A phenylalanine, its flat, nonpolar ring projecting from a beta strand, is the landmark of the site considered here. It belongs to the target, an (S)-ureidoglycine aminohydrolase cupin domain-containing protein from Alphaproteobacteria. The sequence shown may be a single domain of that protein.

Target sequence: MVGEPKHRTWNVEDDGEGTYAGLWESTPGEWRIEYDEWEFCHIISGEGTVTHDDGTTLRYGPGDAFVLRPGFRGTWRVDLTTRKHYVIRT

The starting design is a minibinder of 66 residues: SNSFFIFLKGFTKEAWNSFSESEKKFYVKAVMAESEEDFEEFAEQMKENDEELYEAFMEVYEEVKQ

Modelled complex:
Amino acid sequence: MVGEPKHRTWNVEDDGEGTYAGLWESTPGEWRIEYDEWEFCHIISGEGTVTHDDGTTLRYGPGDAFVLRPGFRGTWRVDLTTRKHYVIRT
Amino acid sequence: SNSFFIFLKGFTKEAWNSFSESEKKFYVKAVMAESEEDFEEFAEQMKENDEELYEAFMEVYEEVKQ
Repeated sequence: MVGEPKHRTWNVEDDGEGTYAGLWESTPGEWRIEYDEWEFCHIISGEGTVTHDDGTTLRYGPGDAFVLRPGFRGTWRVDLTTRKHYVIRT
Repeated sequence: SNSFFIFLKGFTKEAWNSFSESEKKFYVKAVMAESEEDFEEFAEQMKENDEELYEAFMEVYEEVKQ
């Protein structure tokens, strides 16, 4: 991992059946992500890059949205503090 | 077609329509946790991009607001 990103999550909602939604924020840094769940991400502010182990890369900025599907393995890099809205389906 | 990424150009009708009813309510509640100014900006951008989506979102908003 690169840097010391600080992650915050707040206002988490769940239905007791594995569905979650909320807000997430991270300061700059880079870390490995391994998803066994489905997650919708809508970027509110910030800039960064999500890279899959196969080399496929997503550069995001404010307003961008994307889904990470079960089985995703790669890295998340935050260049400017990122805030997002999310829905997680387990 | 089996991509681990799905790229969307902003919050779209396709994303919204992929949500279950529960997920729609939860997502609206998450957006409501923003400051009033940030919520209003989010909603205005949605309306400018897709008024039908905005109306659907706001219908759920009125339901959960109560």

That phenylalanine is target F40, and the site around it is built mostly from strands, with a few loops that carry acidic residues. Each design below makes one change to the working design, meaning the best one so far. All gains and losses in binding come from computation, as do the structures, and none has been measured.

K29A removes a lysine from the binder's second helix and is expected to hurt. The model cannot place either the starting design or this variant on the target with any certainty, so there are no contacts to explain the result. The starting sequence remains the working design.

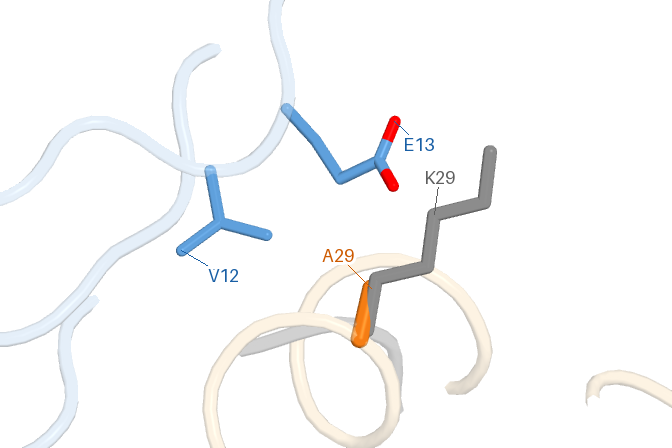
Binder change K29A is shown near target V12 and E13, with the old side chain in gray, the new one in orange and the target's residues in blue. Throughout, dashed lines are the polar contacts of just the one model drawn; some don't hold up in repeat predictions, and the text doesn't count them.

A15V, in the binder's first helix, is predicted to be helpful. Where the alanine version has no dependable position on the target, this design settles into one, with V15 resting against target F40. Valine has two more methyl groups than alanine, and the added nonpolar bulk plausibly lets the helix reach the ring and shield it from water. A15V is carried forward.

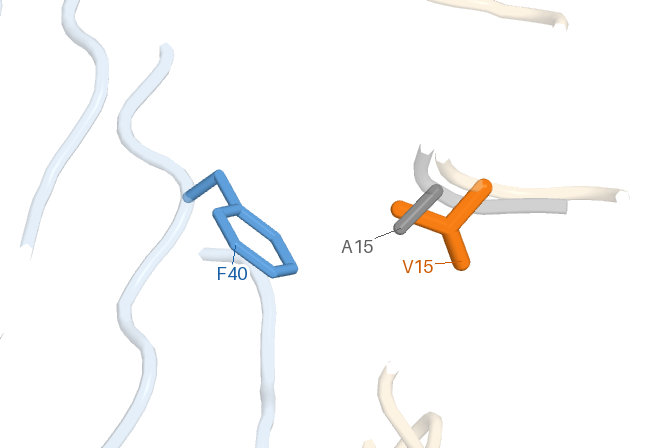
Binder change A15V is shown with target F40.

With F5D, in the binder's strand, the design is less likely to bind, by the model. In the working design, F5 lies among target H52, P70, G71 and F72, and its backbone forms a hydrogen bond with the backbone of target R69. With aspartate, the binder's placement becomes uncertain. Aspartate could in principle make the same backbone bond, so the likelier cause is the exchange of a broad ring for a small charged group that prefers water. F5 stays.

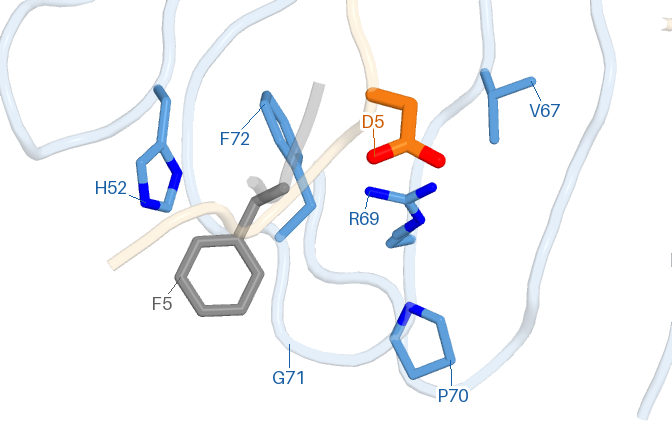
Binder change F5D is shown with target H52, V67, R69, P70, G71 and F72.

F11A shortens a side chain in the loop after the binder's strand, and the change is predicted to be harmful. F11 sits against target F40 and H42, whereas alanine only grazes target A65. The interface also rearranges. Binder K9 gains a salt bridge to target D64, binder F19 meets target W38, and binder E34 leans on target H85, while binder E23 loses its packing with target V87 and binder Y27 its packing with target H85. The new contacts apparently do not make up for those lost, and the change is dropped.

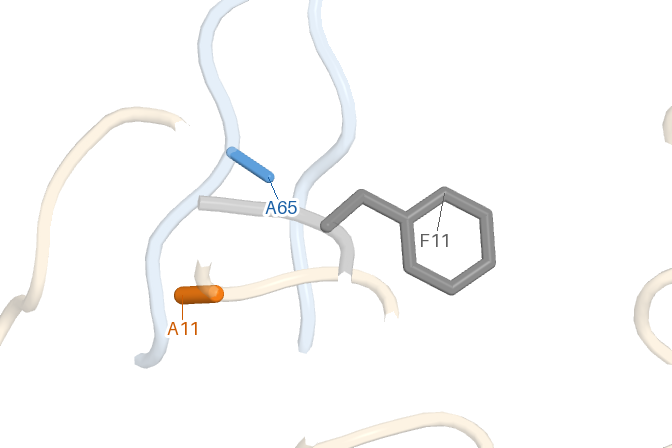
Binder change F11A is shown with target A65.

E23D, in the second helix, is expected to hurt. Binder E23 lies along target V87 and R89 and forms a salt bridge with that arginine, but the aspartate variant cannot be docked reliably. Both side chains are negative, and they differ by just one methylene group. This suggests that charge alone is insufficient here and that the carboxylate needs the reach of glutamate. The working design keeps E23.

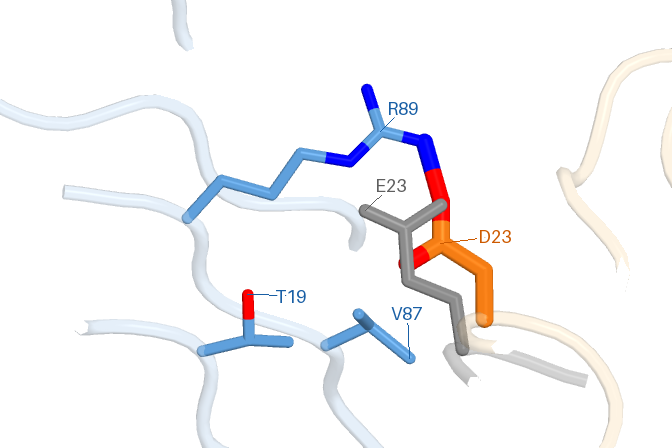
Binder change E23D is shown with target T19, V87 and R89.

Putting leucine in the loop after the strand, F11L, makes the design less likely to bind, by the model. The contacts of binder F11 with target F40 and H42 give way to a complex with no well-defined arrangement. Leucine is hydrophobic and much larger than alanine, yet both fall short of phenylalanine. A reasonable inference is that the target's rings are best matched by the size and flat face of another ring, and F11 is retained.

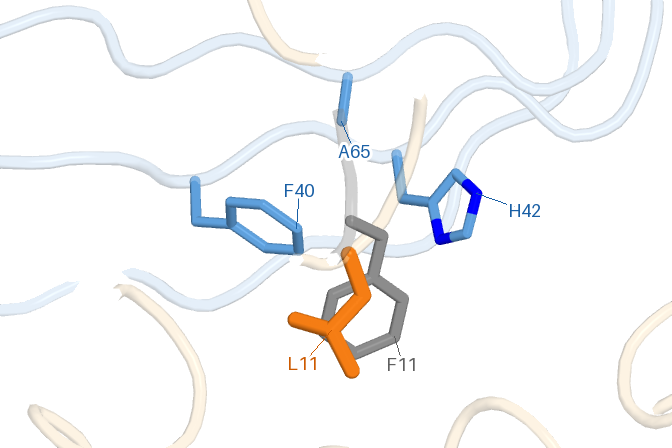
Binder change F11L is shown with target F40, H42 and A65.

A30K, in the second helix, is predicted to be very harmful. Binder A30 fits against target A21 and G22, and with lysine the model finds no convincing way to seat the binder. Alanine and glycine leave a low patch on the target's strand, which a helix can approach closely if its own side chain is small. A long, charged lysine probably has no room there. The alanine stays.

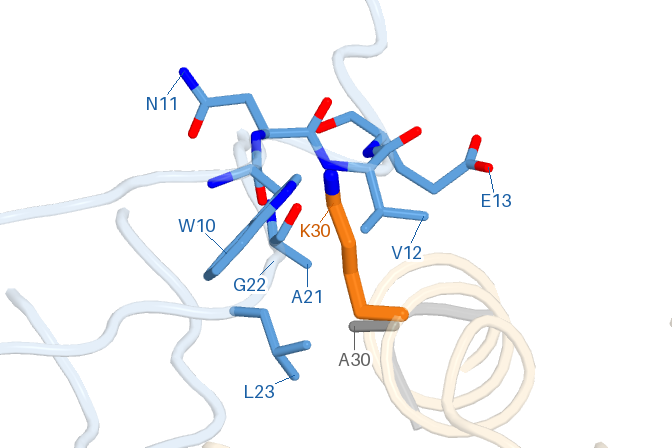
Binder change A30K is shown with target A21, G22 and L23 and the stretch from W10 to E13.

Y27L, about one turn earlier in the same helix, is expected to hurt a great deal. Binder Y27 presses against target F40, H85 and V87 and makes a hydrogen bond to target H42. The leucine design has no trustworthy placement. Tyrosine seems well suited to this mixture of nonpolar side chains and histidines, because it offers both a ring and a polar tip. Leucine gives up the two together, so their contributions cannot be separated. The change is discarded.

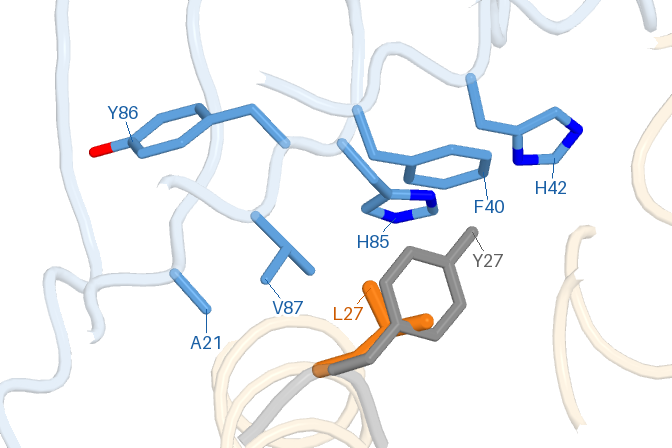
Binder change Y27L is shown with target A21, F40, H42, H85, Y86 and V87.

E23K reverses a charge on the second helix and leaves the design far less likely to bind, by the model. The glutamate's salt bridge to target R89 and its contact with target V87 have no clear replacement, since the binder's position is now unresolved. Lysine would bring a positive charge up to the arginine. That repulsion could explain why it fares worse than aspartate, which is short but has the complementary charge. E23 remains.

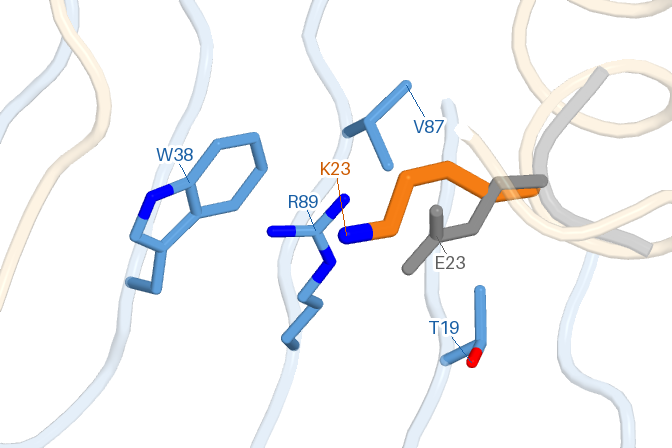
Binder change E23K is shown with target T19, W38, V87 and R89.

In the loop after the second helix, E34I is predicted to be strongly harmful. Binder E34 touches target L23, forms a salt bridge with target R83 and hydrogen-bonds to target H85. With isoleucine, no dependable complex emerges. A hydrocarbon side chain might suit the leucine, but it can make neither polar interaction, which is the probable source of the loss. The working design is unchanged.

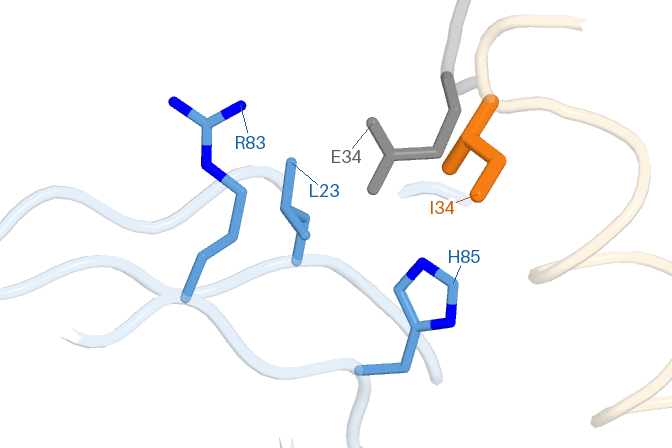
Binder change E34I is shown with target L23, R83 and H85.

F19I, in the loop between the first two helices, is expected to hurt badly. Binder F19 covers target F40 and V87, and the model is unsure where the isoleucine variant belongs. As at binder position 11, being hydrophobic does not appear to be enough. Isoleucine is shorter and branches next to the backbone, so it may be unable to span the surface that the ring covers. F19 is kept.

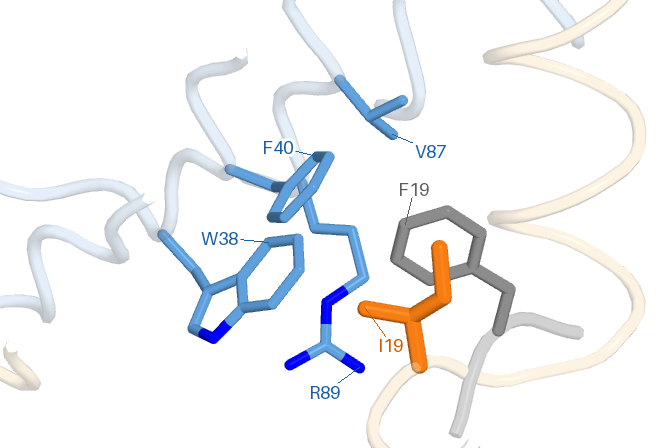
Binder change F19I is shown with target W38, F40, V87 and R89.

The design with Y27I in the second helix is much less likely to bind, by the model. It lacks the tyrosine that meets target F40, H85 and V87 and bonds to target H42, and it adopts no clear binding position. Leucine and isoleucine branch differently but both cost a lot, which points to something they both lack, such as the ring, the hydroxyl or the reach. Y27 stays.

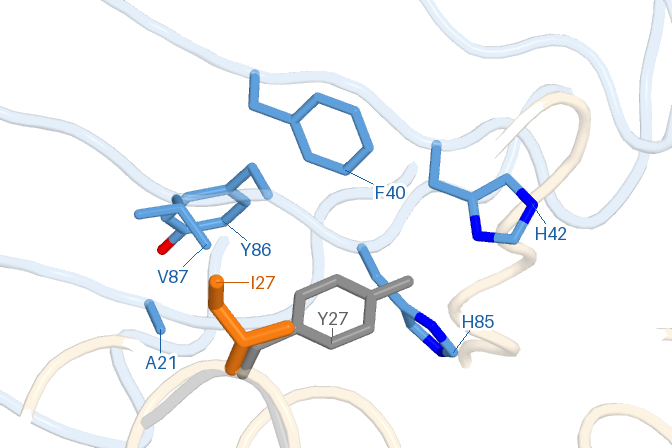
Binder change Y27I is shown with target A21, F40, H42, H85, Y86 and V87.

I6F enlarges a side chain in the binder's strand and is predicted to be harmless, though it brings no clear gain. I6 occupies a hydrophobic patch formed by target V50, L58, F66, L68 and F72. F6 instead lies against target V67 and R69, with a hydrogen bond between its backbone and that of V67. The strand thus seems able to sit on the target in different ways of similar merit. The working design retains I6.

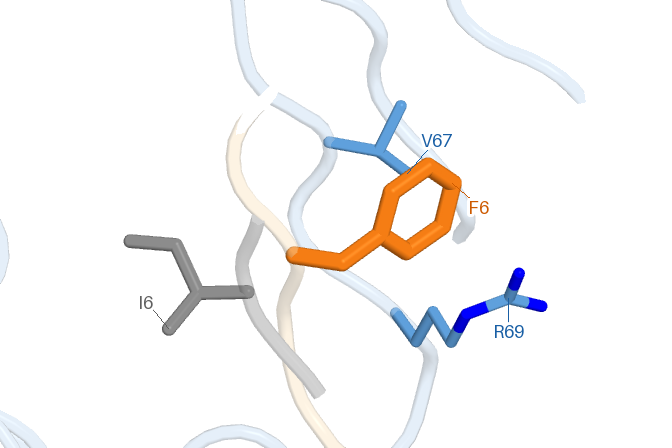
Binder change I6F is shown with target V67 and R69.

S3E, in the loop at the binder's N-terminus, is expected to help. Serine rests against target T56, whereas glutamate makes only glancing contact with target R69. An attraction between the acid and the arginine is conceivable, as is a repositioning of this end of the chain, but no salt bridge is seen and the contacts do not really explain the gain. S3E joins A15V in the working design.

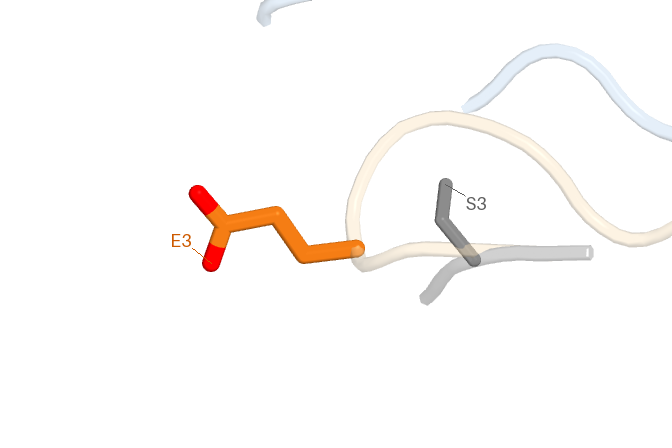
Binder change S3E is shown with no target residue near enough to be drawn.

F26I, in the second helix, makes the design more likely to bind, by the model. Phenylalanine contacts target E13, D14 and T19. Isoleucine still touches E13 and T19, and it meets target D15, Y20 and A21. Along the helix, binder S22 gains a hydrogen bond to target D15, binder A30 gains a backbone hydrogen bond to target N11, and binder A33 comes against that same asparagine. In exchange, binder S18 loses a backbone hydrogen bond to target R89, and binder E23 no longer packs against target V87 and R89. The smaller side chain may let the helix settle nearer the target's loop from N11 to D15. F26I is carried forward.

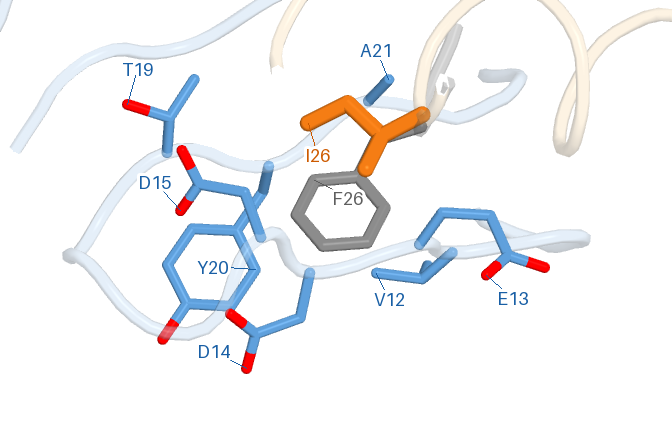
Binder change F26I is shown with target V12, E13, D14, D15, T19, Y20 and A21.

E3R reverses a charge near the N-terminus and is expected neither to help nor to hurt. In the current working design, binder E3 has a backbone hydrogen bond to target R69, while arginine only brushes that residue. Since opposite charges fare about equally, attraction to R69 is an unlikely explanation for the earlier benefit of S3E. The working design keeps E3.

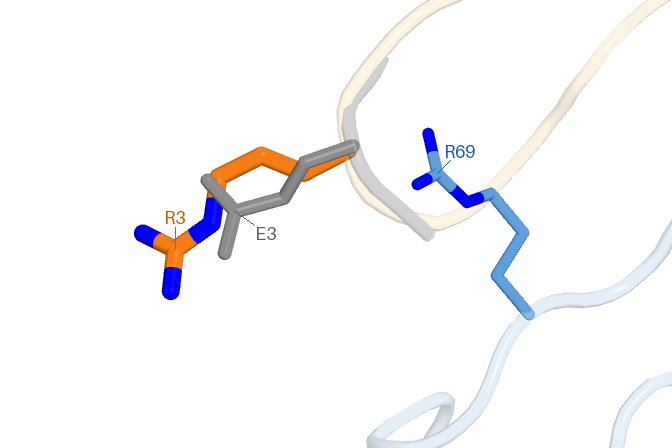
Binder change E3R is shown with target R69.

F4Y adds a hydroxyl to a ring just before the binder's strand and is predicted to be helpful. F4 lies against target H52, G71 and F72, with its backbone hydrogen-bonded to that of target R69. Binder F5 held this place earlier, so the segment has evidently slid by one residue. Tyrosine preserves these interactions and also reaches target P70, while binder F7 gains contact with target T56. No hydrogen bond from the hydroxyl is seen, so the benefit may come from a closer fit. F4Y enters the working design.

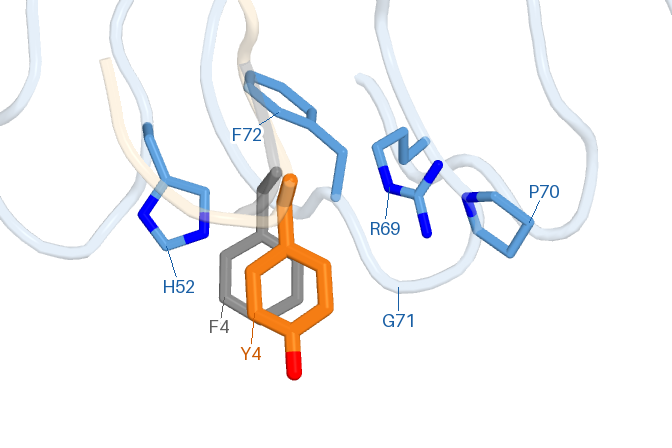
Binder change F4Y is shown with target H52, R69, P70, G71 and F72.

N2E, in the N-terminal loop, is expected to hurt. Binder N2 hydrogen-bonds to target D54 and T56, whereas glutamate finds no lasting partner, perhaps because D54 repels it. Binder S1 picks up a backbone hydrogen bond to target D54, and binder F7 trades target T56 for D64, but binder F5 loses touch with target T57 and F66. The disturbance thus appears to spread into the strand. N2 is retained.

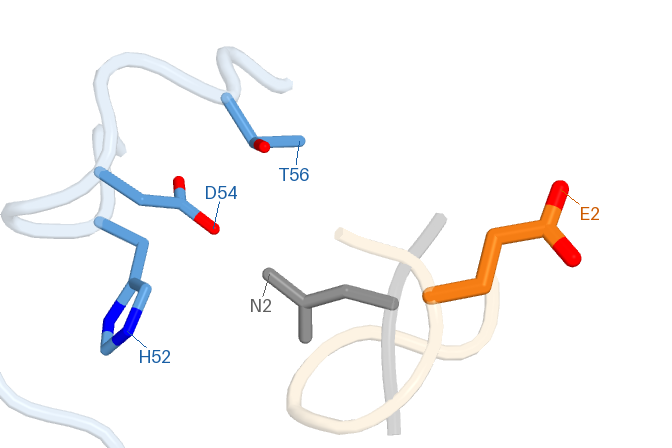
Binder change N2E is shown with target H52, D54 and T56.

The best design overall carries S3E, F4Y, A15V and F26I. By the model, it is far more likely to bind than the starting design, and its interface is predicted with confidence.

Final sequence: SNEYFIFLKGFTKEVWNSFSESEKKIYVKAVMAESEEDFEEFAEQMKENDEELYEAFMEVYEEVKQ

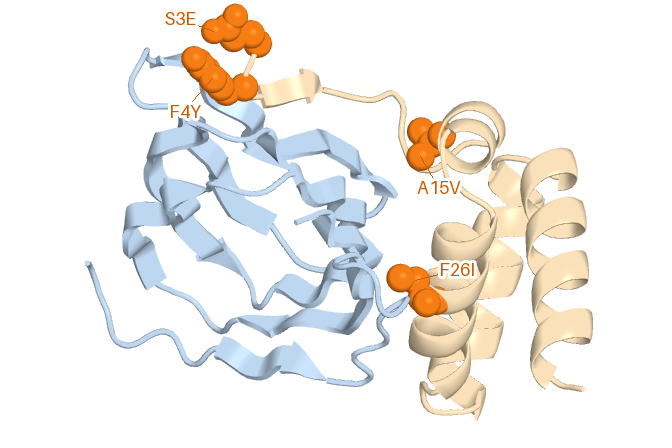
The whole final complex is shown with the target in pale blue, the binder in pale orange and the side chains that differ from the start as orange spheres.

The predictions favor a binder that surrounds target F40 with nonpolar side chains, here binder L8, F11, V15, F19 and Y27. Valine is preferred to alanine at position 15, and the aromatic residues at 11, 19 and 27 are preferred to every aliphatic replacement tried.

They also favor a short strand and its flanking residues paired with the target's backbone, through binder Y4, I6 and L8 and target R69, V67 and A65 respectively. In the final arrangement, binder Y4 supplies a ring beside target H52 and P70, and binder F5 covers the hydrophobic patch around target V50, L58, F66 and L68. Binder position 2 does better with neutral asparagine than with glutamate, while position 3 accepts a long side chain of either charge.

Along the binder's second helix and just beyond it, the favored residues are a compact isoleucine at 26, a small alanine at 30 facing target A21, and glutamates at 23 and 34. In the final complex, binder E23 pairs with target R89 and binder E34 hydrogen-bonds to target H85, while binder D38 provides the salt bridge to target R83. The changes to avoid, according to the predictions, are removing the rings around target F40, shortening or reversing the acid at binder position 23, trimming K29 to alanine, crowding position 30 with lysine, replacing E34 with a hydrophobic residue, and introducing an acid at position 2 or 5.